How does a binder grip a small helical surface where a few hydrophobic side chains lie among glutamates, lysines and other polar groups? It has to cover the nonpolar atoms while leaving nearby charges either paired or in water. That is the problem posed by our target, a Cro/C1-type helix-turn-helix (HTH) domain-containing protein from Desulfonema limicola.

Target sequence: MVKFNLKKLISEQEFKEKRRISVREISEITGISKTTLSLIANSKGDYKTNSENIEKLCQYFNCTPNDLMTIVPDPPDGGEQREGEKVK

The binder is a 122-residue nanobody, which starts as: QVQLVESGGGLVQAGASLRLSCAASGSLASDKGGIYGWYRQAPGKQRELVAAIITKLGSTNYADSVKGRFTISRDRAKNMVYLQMNSLKPEDTAVYYCNFRLVYDGGAEQSWGQGTQVTVSS

Co-folded model of the target and the binder:
Amino acid sequence: MVKFNLKKLISEQEFKEKRRISVREISEITGISKTTLSLIANSKGDYKTNSENIEKLCQYFNCTPNDLMTIVPDPPDGGEQREGEKVK
Amino acid sequence: QVQLVESGGGLVQAGASLRLSCAASGSLASDKGGIYGWYRQAPGKQRELVAAIITKLGSTNYADSVKGRFTISRDRAKNMVYLQMNSLKPEDTAVYYCNFRLVYDGGAEQSWGQGTQVTVSS
């Protein structure tokens, strides 16, 4: 499964810019719908998106796909497990 | 950091056209990616996105209020970004700002220009 670090990237950018950055702002710049961005942000590894959205988000955050995405093992059965998907 | 300088604003009649320019300088001159945006802010209102271009993909996005009238474009060789504004309306009156977000594997940065005034009289 693929986990997205969108919330982390937003928080880091908000710290650098000393302001809130909404999903609406990201949607307006990238053209990615607010619904899609919310699904990406709240994903627990089960949401799939296309490579165009990955590219747009990486360009928005000036990051690599590795910064945006973490590959996590699929849950063995009946549950979702959090891996060390966060950097620290 | 990058510096952005807007030009091309002015006073025009409703229905006229203007072309705004944004000159980017500094470390961005060698940048192979990024997102340019034009924003505007009318008196008493929040700054809003008008148009964006993701340079590596060439994809553009526009605010609904300007779709079909405004076109964002980029000249990579000159590090220039343009906003062609056609069929201008009084509600397009605002200060227009160029924005750049740096696309690079080493970090994320954002730069703003000083703004250029556009006034559309009826």

All structures here are modeled, and every effect on binding is a prediction rather than a measurement. Residues are numbered sequentially along each chain, not by an antibody scheme.

In the starting model, binder Ile35 (CDR1), Leu49 (framework) and Ala52 (CDR2) gather around target Ile29. Binder Ile54, Lys56 and Leu57, all in CDR2, lie against the target helix bearing Glu55, Lys56 and Gln59. In CDR3, Arg101 forms a salt bridge with target Glu17. Each variant is built from, and compared with, the best design so far, which we call the current lead.

## Variant 1: Thr55Val

The Thr55Val variant, set against the starting design, is predicted to be a much stronger binder. The mutation replaces a hydroxyl with a methyl in CDR2. Neither side chain touches the target steadily, so contacts do not explain the gain. Since binder residues 54, 56 and 57 all meet the target, valine may help shape the loop that presents them. This variant becomes the current lead.

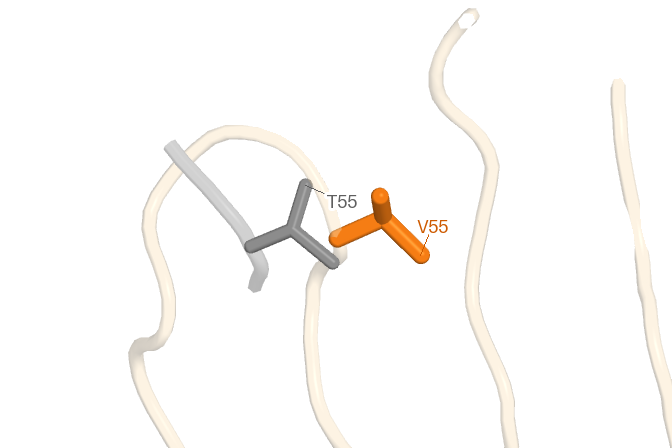
Thr55Val, with the old side chain gray and the new one orange; target residues are blue in close-ups, but none is near enough to appear here. Each close-up shows one of several predicted models, with close polar atoms joined by dashes; the text counts only contacts that most of the models share.

## Variant 2: Tyr104Leu, Asp105Arg, Gln110Leu

With Tyr104Leu, Asp105Arg and Gln110Leu in CDR3, the nanobody is modeled as a better binder than the current lead. Binder position 104 keeps its backbone hydrogen bond to target Lys16, and position 105 still only grazes that lysine. Position 110 loses its faint contact with target Glu17 and Arg19. Elsewhere, binder Leu102 regains the packing on target Asn62 seen in the starting model. This comparison cannot credit any single mutation, and all three pass into the new lead.

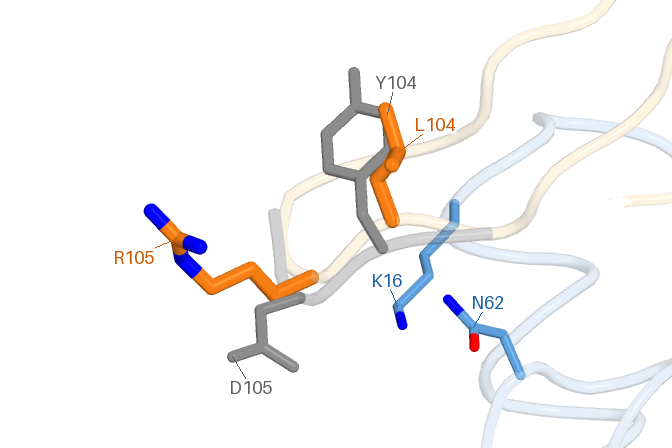
Tyr104Leu and Asp105Arg, with target Lys16 and Asn62.

## Variant 3: Leu57Arg

Leu57Arg seems to hurt predicted binding badly. The binder's leucine rests against target Glu55, Lys56 and Gln59, whereas the arginine variant cannot be placed reliably on the target. Remember that these polar residues have hydrocarbon stems, which a leucine can cover. A long, charged arginine plausibly suits that surface poorly. The lead is unchanged.

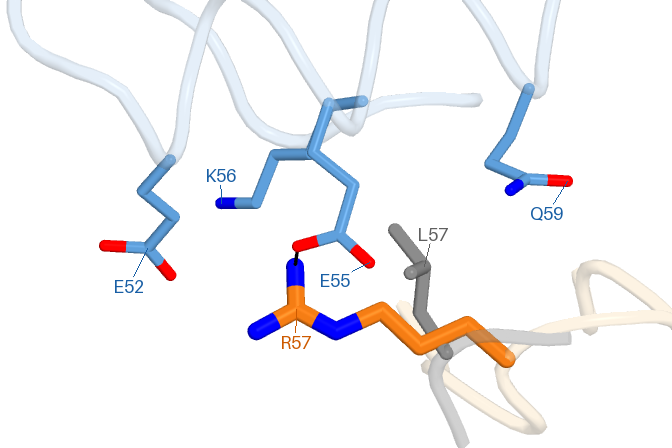
Leu57Arg, with target Glu52, Glu55, Lys56 and Gln59.

## Variant 4: Leu57Asn, Val103Phe, Gly107Tyr

Where Leu57Asn, Val103Phe and Gly107Tyr are made, computed affinity falls steeply. In the lead, binder Leu57 covers the target helix and Gly107 brushes target Lys16. Binder Val103 fits against target Gln13, Lys16 and Phe61, with a backbone hydrogen bond to Asn62. The variant has no dependable binding pose. Lost nonpolar packing at 57 or crowding by either new ring could be responsible, and we keep none of the mutations.

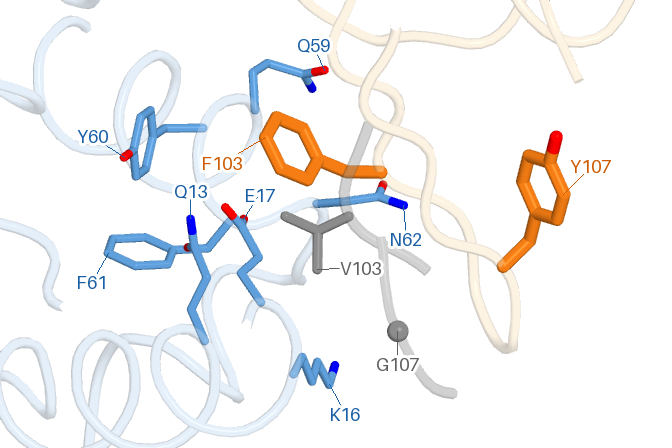
Val103Phe and Gly107Tyr laid onto the earlier design's pose, with target residues including Gln13, Lys16, Phe61 and Asn62.

## Variant 5: Ile35Thr, Arg101Phe, Arg105Tyr

Carrying Ile35Thr, Arg101Phe and Arg105Tyr, the nanobody is expected to bind far more weakly than the current lead. Binder Ile35 had packed against target Ile29 and Tyr60, while Arg105 only skimmed target Lys16. Binder Arg101 had paired with target Glu17, leaned on Tyr60 and hydrogen-bonded to that tyrosine's backbone. Phenylalanine can make neither polar interaction, and threonine offers less hydrophobic surface than isoleucine. Either loss could matter, but no convincing complex emerges to inspect. The lead stands.

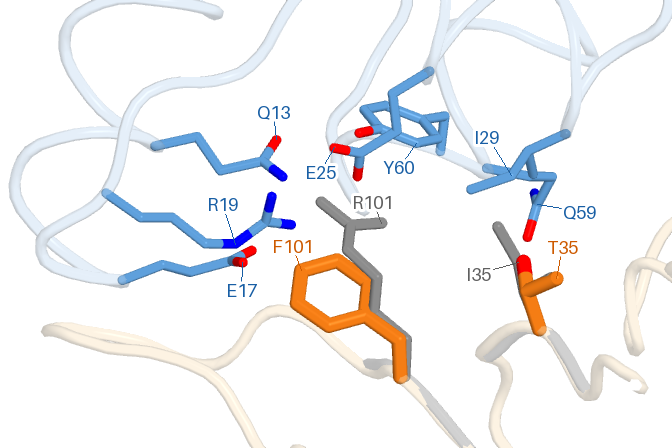
Arg101Phe and Ile35Thr laid onto the earlier design's pose, with target residues including Glu17, Arg19, Ile29 and Tyr60.

## Variant 6: Ile35Phe, Leu57Ile, Arg105Thr

The variant with Ile35Phe, Leu57Ile and Arg105Thr, set against the current lead, is predicted to be a roughly equivalent binder. Binder Phe35 still covers target Ile29 and Tyr60, and Ile57 keeps the leucine's partners on the target helix. Binder Thr105 makes a backbone hydrogen bond to target Lys16, which the arginine hardly reached. Positions 35 and 57 appear to tolerate these hydrophobic substitutes, but without a gain they are not carried forward.

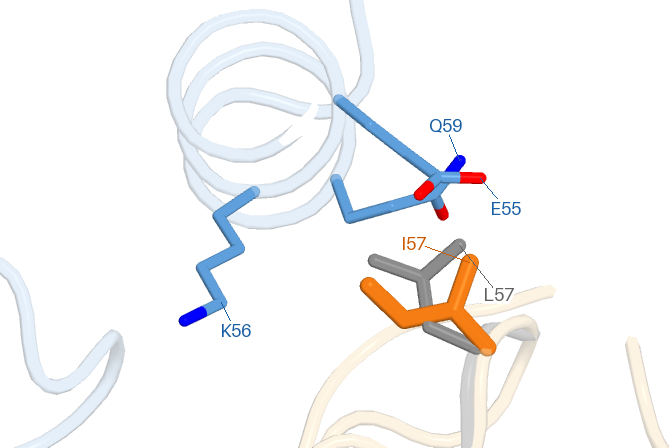
Leu57Ile, with target Glu55, Lys56 and Gln59.

## Variant 7: Ser30Asn

The Ser30Asn variant is modeled as about as good a binder as the current lead. Neither residue at this CDR1 position holds a contact with the target, so exchanging one small polar group for another presumably changes little. We keep the serine.

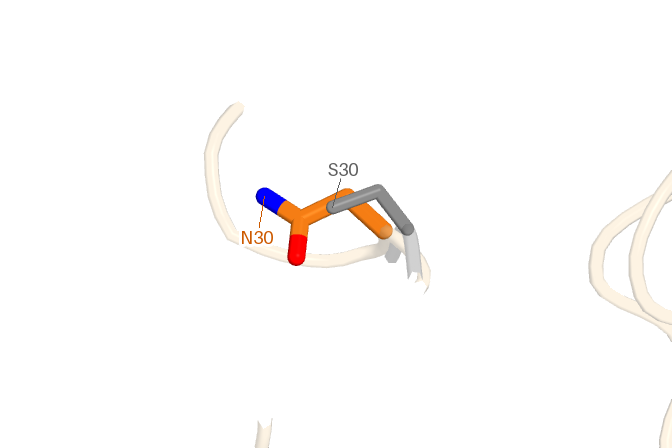
Ser30Asn, with no target residue close enough to draw.

## Variant 8: Ile54Leu, Leu57Asn, Leu102Ala

Together, Ile54Leu, Leu57Asn and Leu102Ala appear to damage predicted binding severely. All three alter packing residues: binder Ile54 lies on target Lys56 and Gln59, Leu57 on the same helix, and Leu102 on target Asn62. The variant finds no well-defined position on the target. Leu57Asn has now appeared in two poor variants, which makes it suspect, though it has never been tested alone. The lead stays as it is.

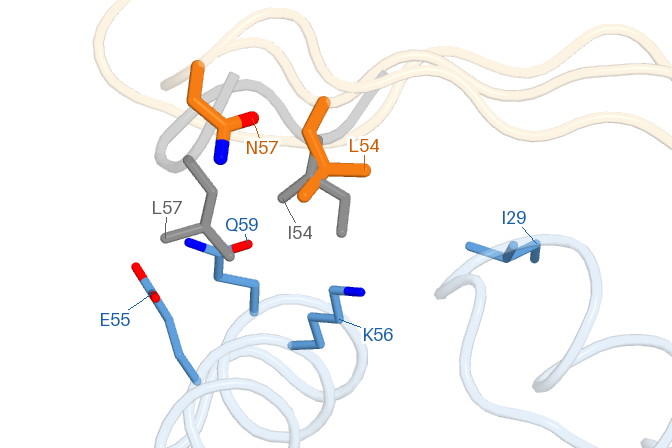
Ile54Leu and Leu57Asn, with target Ile29, Glu55, Lys56 and Gln59.

## Variant 9: Ile35Met, Arg101Trp, Leu102His

With Ile35Met, Arg101Trp and Leu102His in place, modeled affinity drops sharply. The old residues engaged target Ile29, Tyr60, Glu17 and Asn62, and the new complex is too uncertain to assign contacts. As in variant 5, an aromatic ring replaces binder Arg101. That removes a positive charge near target Arg19, but also the salt bridge to target Glu17. The bridge may matter more than the repulsion, although other mutations cloud both comparisons. Nothing is retained.

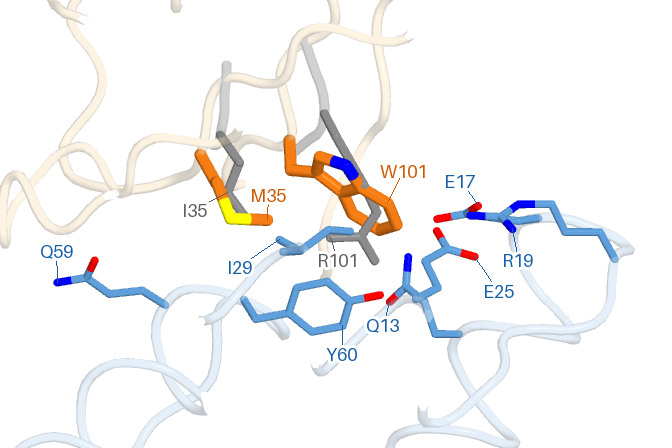
Arg101Trp and Ile35Met, with target residues including Glu17, Arg19, Ile29 and Tyr60.

## Variant 10: Ile54Asp, Lys56Tyr, Val103Glu

Carrying Ile54Asp, Lys56Tyr and Val103Glu, the nanobody is predicted to be a much weaker binder than the current lead. Binder Ile54 and Lys56 had both rested on target Gln59, and Val103 on target Gln13, Lys16 and Phe61. No trustworthy pose remains. Two branched hydrocarbons have become carboxylates, and the cost of stripping water from those charges is one possible cause, even with target lysines nearby. We keep the current lead.

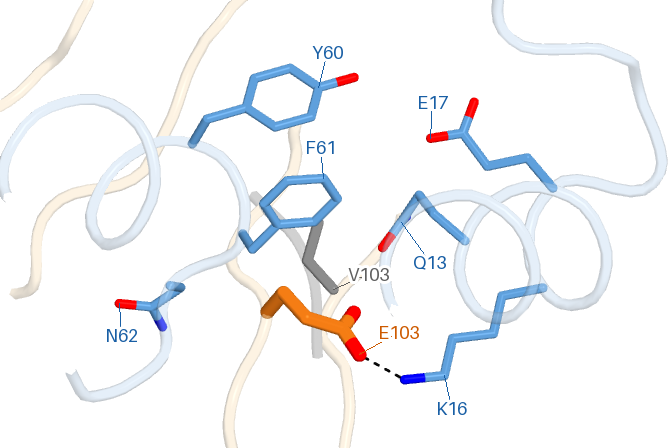
Val103Glu, with target residues including Gln13, Lys16, Phe61 and Asn62.

## Variant 11: Leu110Gln

The Leu110Gln variant, set against the current lead, is computed to be a stronger binder. It restores the starting residue, and neither side chain contacts the target steadily here, so the effect is probably indirect. Binder Val103 gains packing on target Asn62, while binder Arg105 and Gly107 gain backbone hydrogen bonds to target Lys16 and Gln13, respectively. In exchange, binder Leu104 loses its bond to target Lys16, Ala52 its packing on target Ile29, and Arg101 its packing on target Tyr60.

This is the new lead. Notice that a favorable group of mutations, such as variant 2, can conceal an unfavorable member.

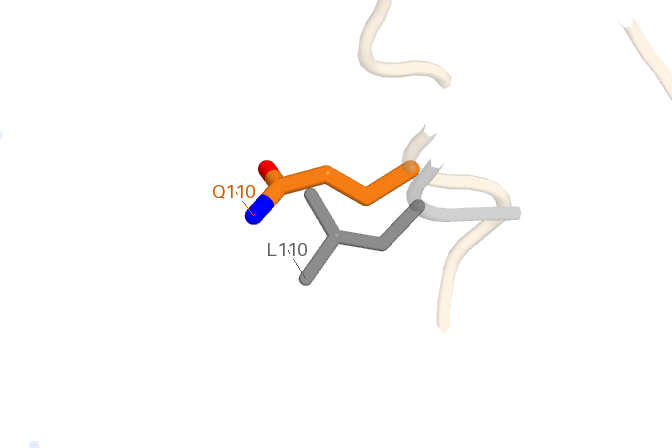
Leu110Gln, with no target residue close enough to draw.

## Variant 12: Leu57Phe

The Leu57Phe variant is modeled as a far worse binder than the current lead. The ring still meets target Glu55 and Gln59, but loses the leucine's contact with target Lys56. Hydrophobicity alone is apparently not enough. Taken with the arginine, asparagine and isoleucine variants, this suggests a preference for a medium-sized, branched aliphatic side chain. Leucine stays.

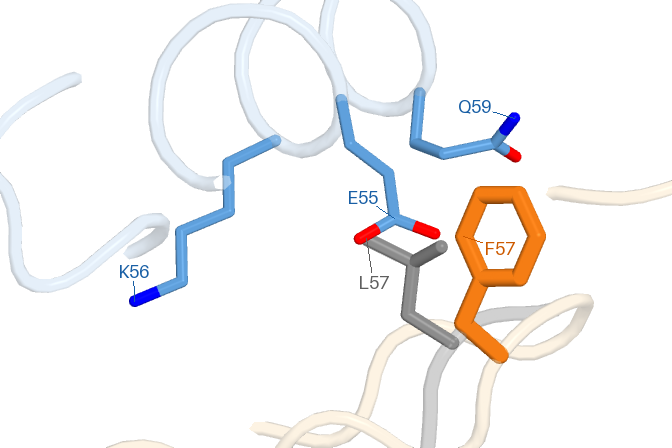
Leu57Phe, with target Glu55, Lys56 and Gln59.

## Variant 13: Asp31Tyr

Asp31Tyr seems to hurt predicted binding. The CDR1 aspartate had no lasting target contact, and the tyrosine just reaches target Asn62. Binder Ala52 recovers its packing on target Ile29, and Arg101 its packing and hydrogen bond with target Tyr60. However, the contacts that binder Val103, Arg105 and Gly107 gained in variant 11 disappear, which may outweigh those recoveries. The lead is unchanged.

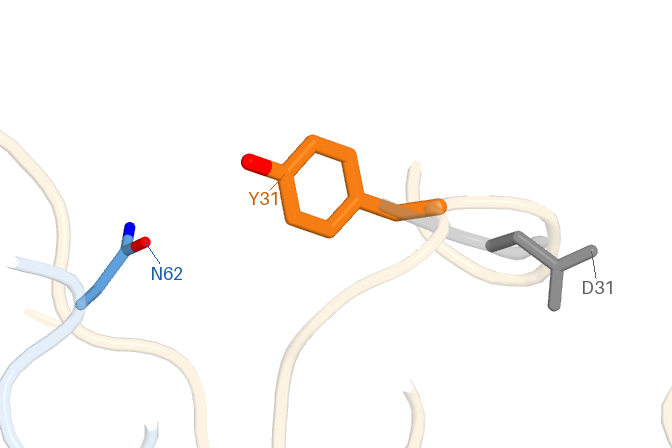
Asp31Tyr, with target Asn62.

## Variant 14: Lys32Asp

Where Lys32Asp is made, expected affinity declines. This reverses a CDR1 charge that has no steady target contact before or after. Binder Ala52, Arg101 and Leu104 regain the contacts lost in variant 11, while Val103 loses its packing on target Asn62 and Gly107 its bond to target Gln13. A shift in how CDR3 sits could again be the cost. The lead stands.

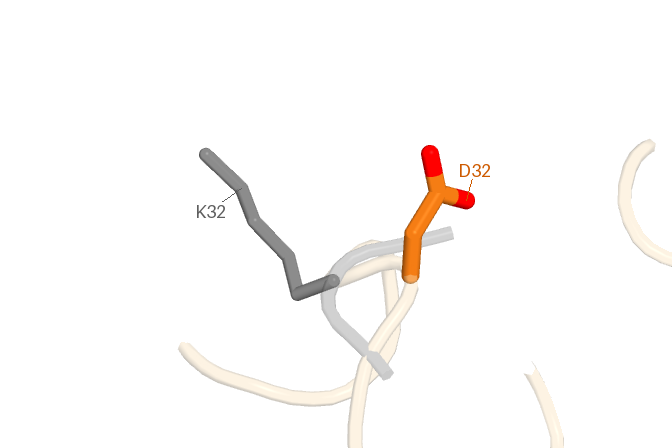
Lys32Asp, with no target residue close enough to draw.

## Variant 15: Asn61Tyr, Arg105Gln, Gly107Gln

Carrying Asn61Tyr, Arg105Gln and Gly107Gln, the nanobody is expected to bind much more weakly than the current lead. Binder Asn61 had hydrogen-bonded to the backbone of target Glu28 and nestled against Gly31. Binder Arg105 and Gly107 had made backbone hydrogen bonds to target Lys16 and Gln13. The variant yields no credible bound arrangement. Tyrosine may be too large so near the target backbone, or CDR3 may need glycine's flexibility. None of these mutations is adopted.

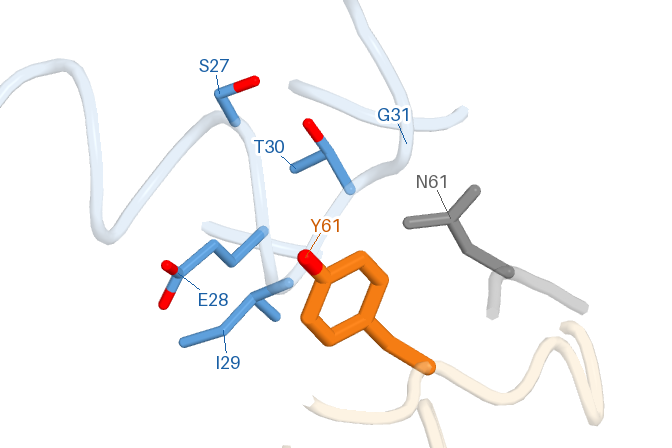
Asn61Tyr, with target Ser27, Glu28, Ile29, Thr30 and Gly31.

## Variant 16: Arg105Asp

The Arg105Asp variant, set against the current lead, is predicted to bind about equally well. Despite the charge reversal, the backbone hydrogen bond to target Lys16 persists, as is reasonable for a main-chain interaction. The lead keeps arginine. This variant differs from variant 1 only by Tyr104Leu, which points to that mutation as the useful part of variant 2.

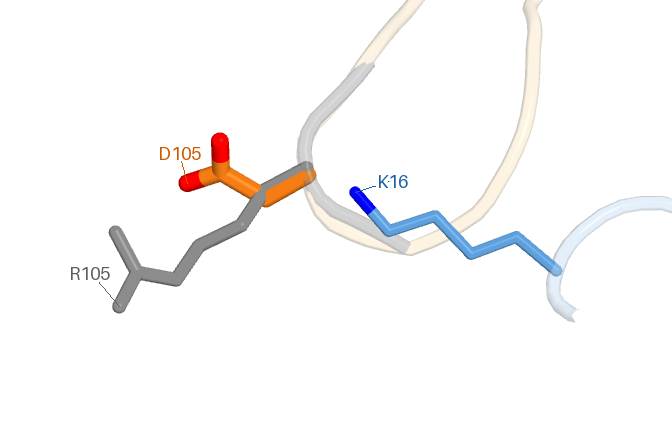
Arg105Asp, with target Lys16.

## Variant 17: Asp31Tyr, Lys32Asp, Leu104Ile, Arg105Asp

The variant combining Asp31Tyr, Lys32Asp, Leu104Ile and Arg105Asp is modeled as a better binder than the current lead. Binder Tyr31 lightly touches target Asn62, Asp32 has no steady partner, and positions 104 and 105 lose their contacts with target Lys16. These contacts do not explain the improvement.

Alone, each CDR1 mutation was unfavorable and Arg105Asp was neutral. Leu104Ile may help, or the mutations may depend on one another: together, the CDR1 pair moves an aspartate along by one residue. We cannot separate these possibilities, and all four mutations are kept.

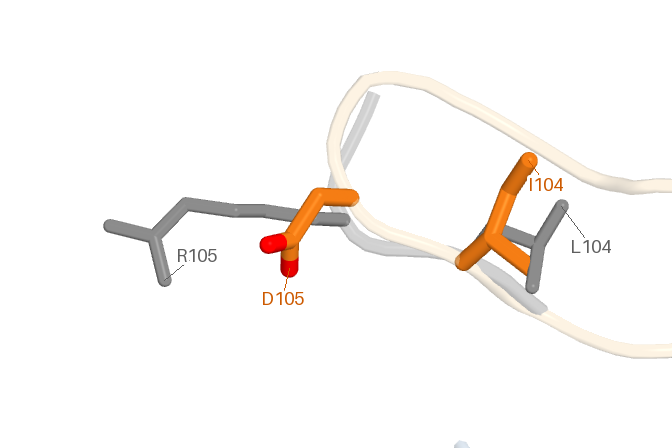
Arg105Asp and Leu104Ile, with no target residue close enough to draw.

## What this target wants from a binder

Variant 17 is the best design overall and is predicted to bind far better than the start, with a confidently modeled interface. Its net mutations are Asp31Tyr, Lys32Asp, Thr55Val and Tyr104Ile.

Final sequence: QVQLVESGGGLVQAGASLRLSCAASGSLASYDGGIYGWYRQAPGKQRELVAAIIVKLGSTNYADSVKGRFTISRDRAKNMVYLQMNSLKPEDTAVYYCNFRLVIDGGAEQSWGQGTQVTVSS

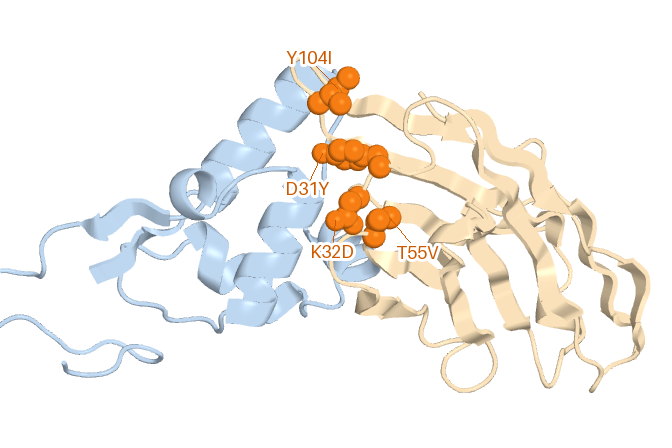
The final complex, with the target pale blue, the binder pale orange and side chains that differ from the start as orange spheres.

The predictions favor nonpolar cover for target Ile29 and Tyr60, supplied by binder Ile35 with help from Leu49 and Ala52; phenylalanine also appears acceptable at 35. They favor branched aliphatic residues at binder 54 and 57, against target Lys56 and Gln59, and a compact valine at 103, against target Gln13, Phe61 and Asn62. Polar anchors complete the interface: binder Arg101 pairs with target Glu17, binder Asn61 bonds to the backbone of target Glu28, and CDR3 makes backbone hydrogen bonds at Val103 and Gly107.

The clearest things to avoid are arginine and phenylalanine at binder 57. Less certainly, because the mutations came in groups, the predictions disfavor asparagine at 57, acids at 54 and 103, aromatic rings at 61, 101 and 103, and large residues at 107. The predicted gains come from keeping the central contact residues and adjusting those around them: valine at 55, an aliphatic residue at 104 and glutamine rather than leucine at 110.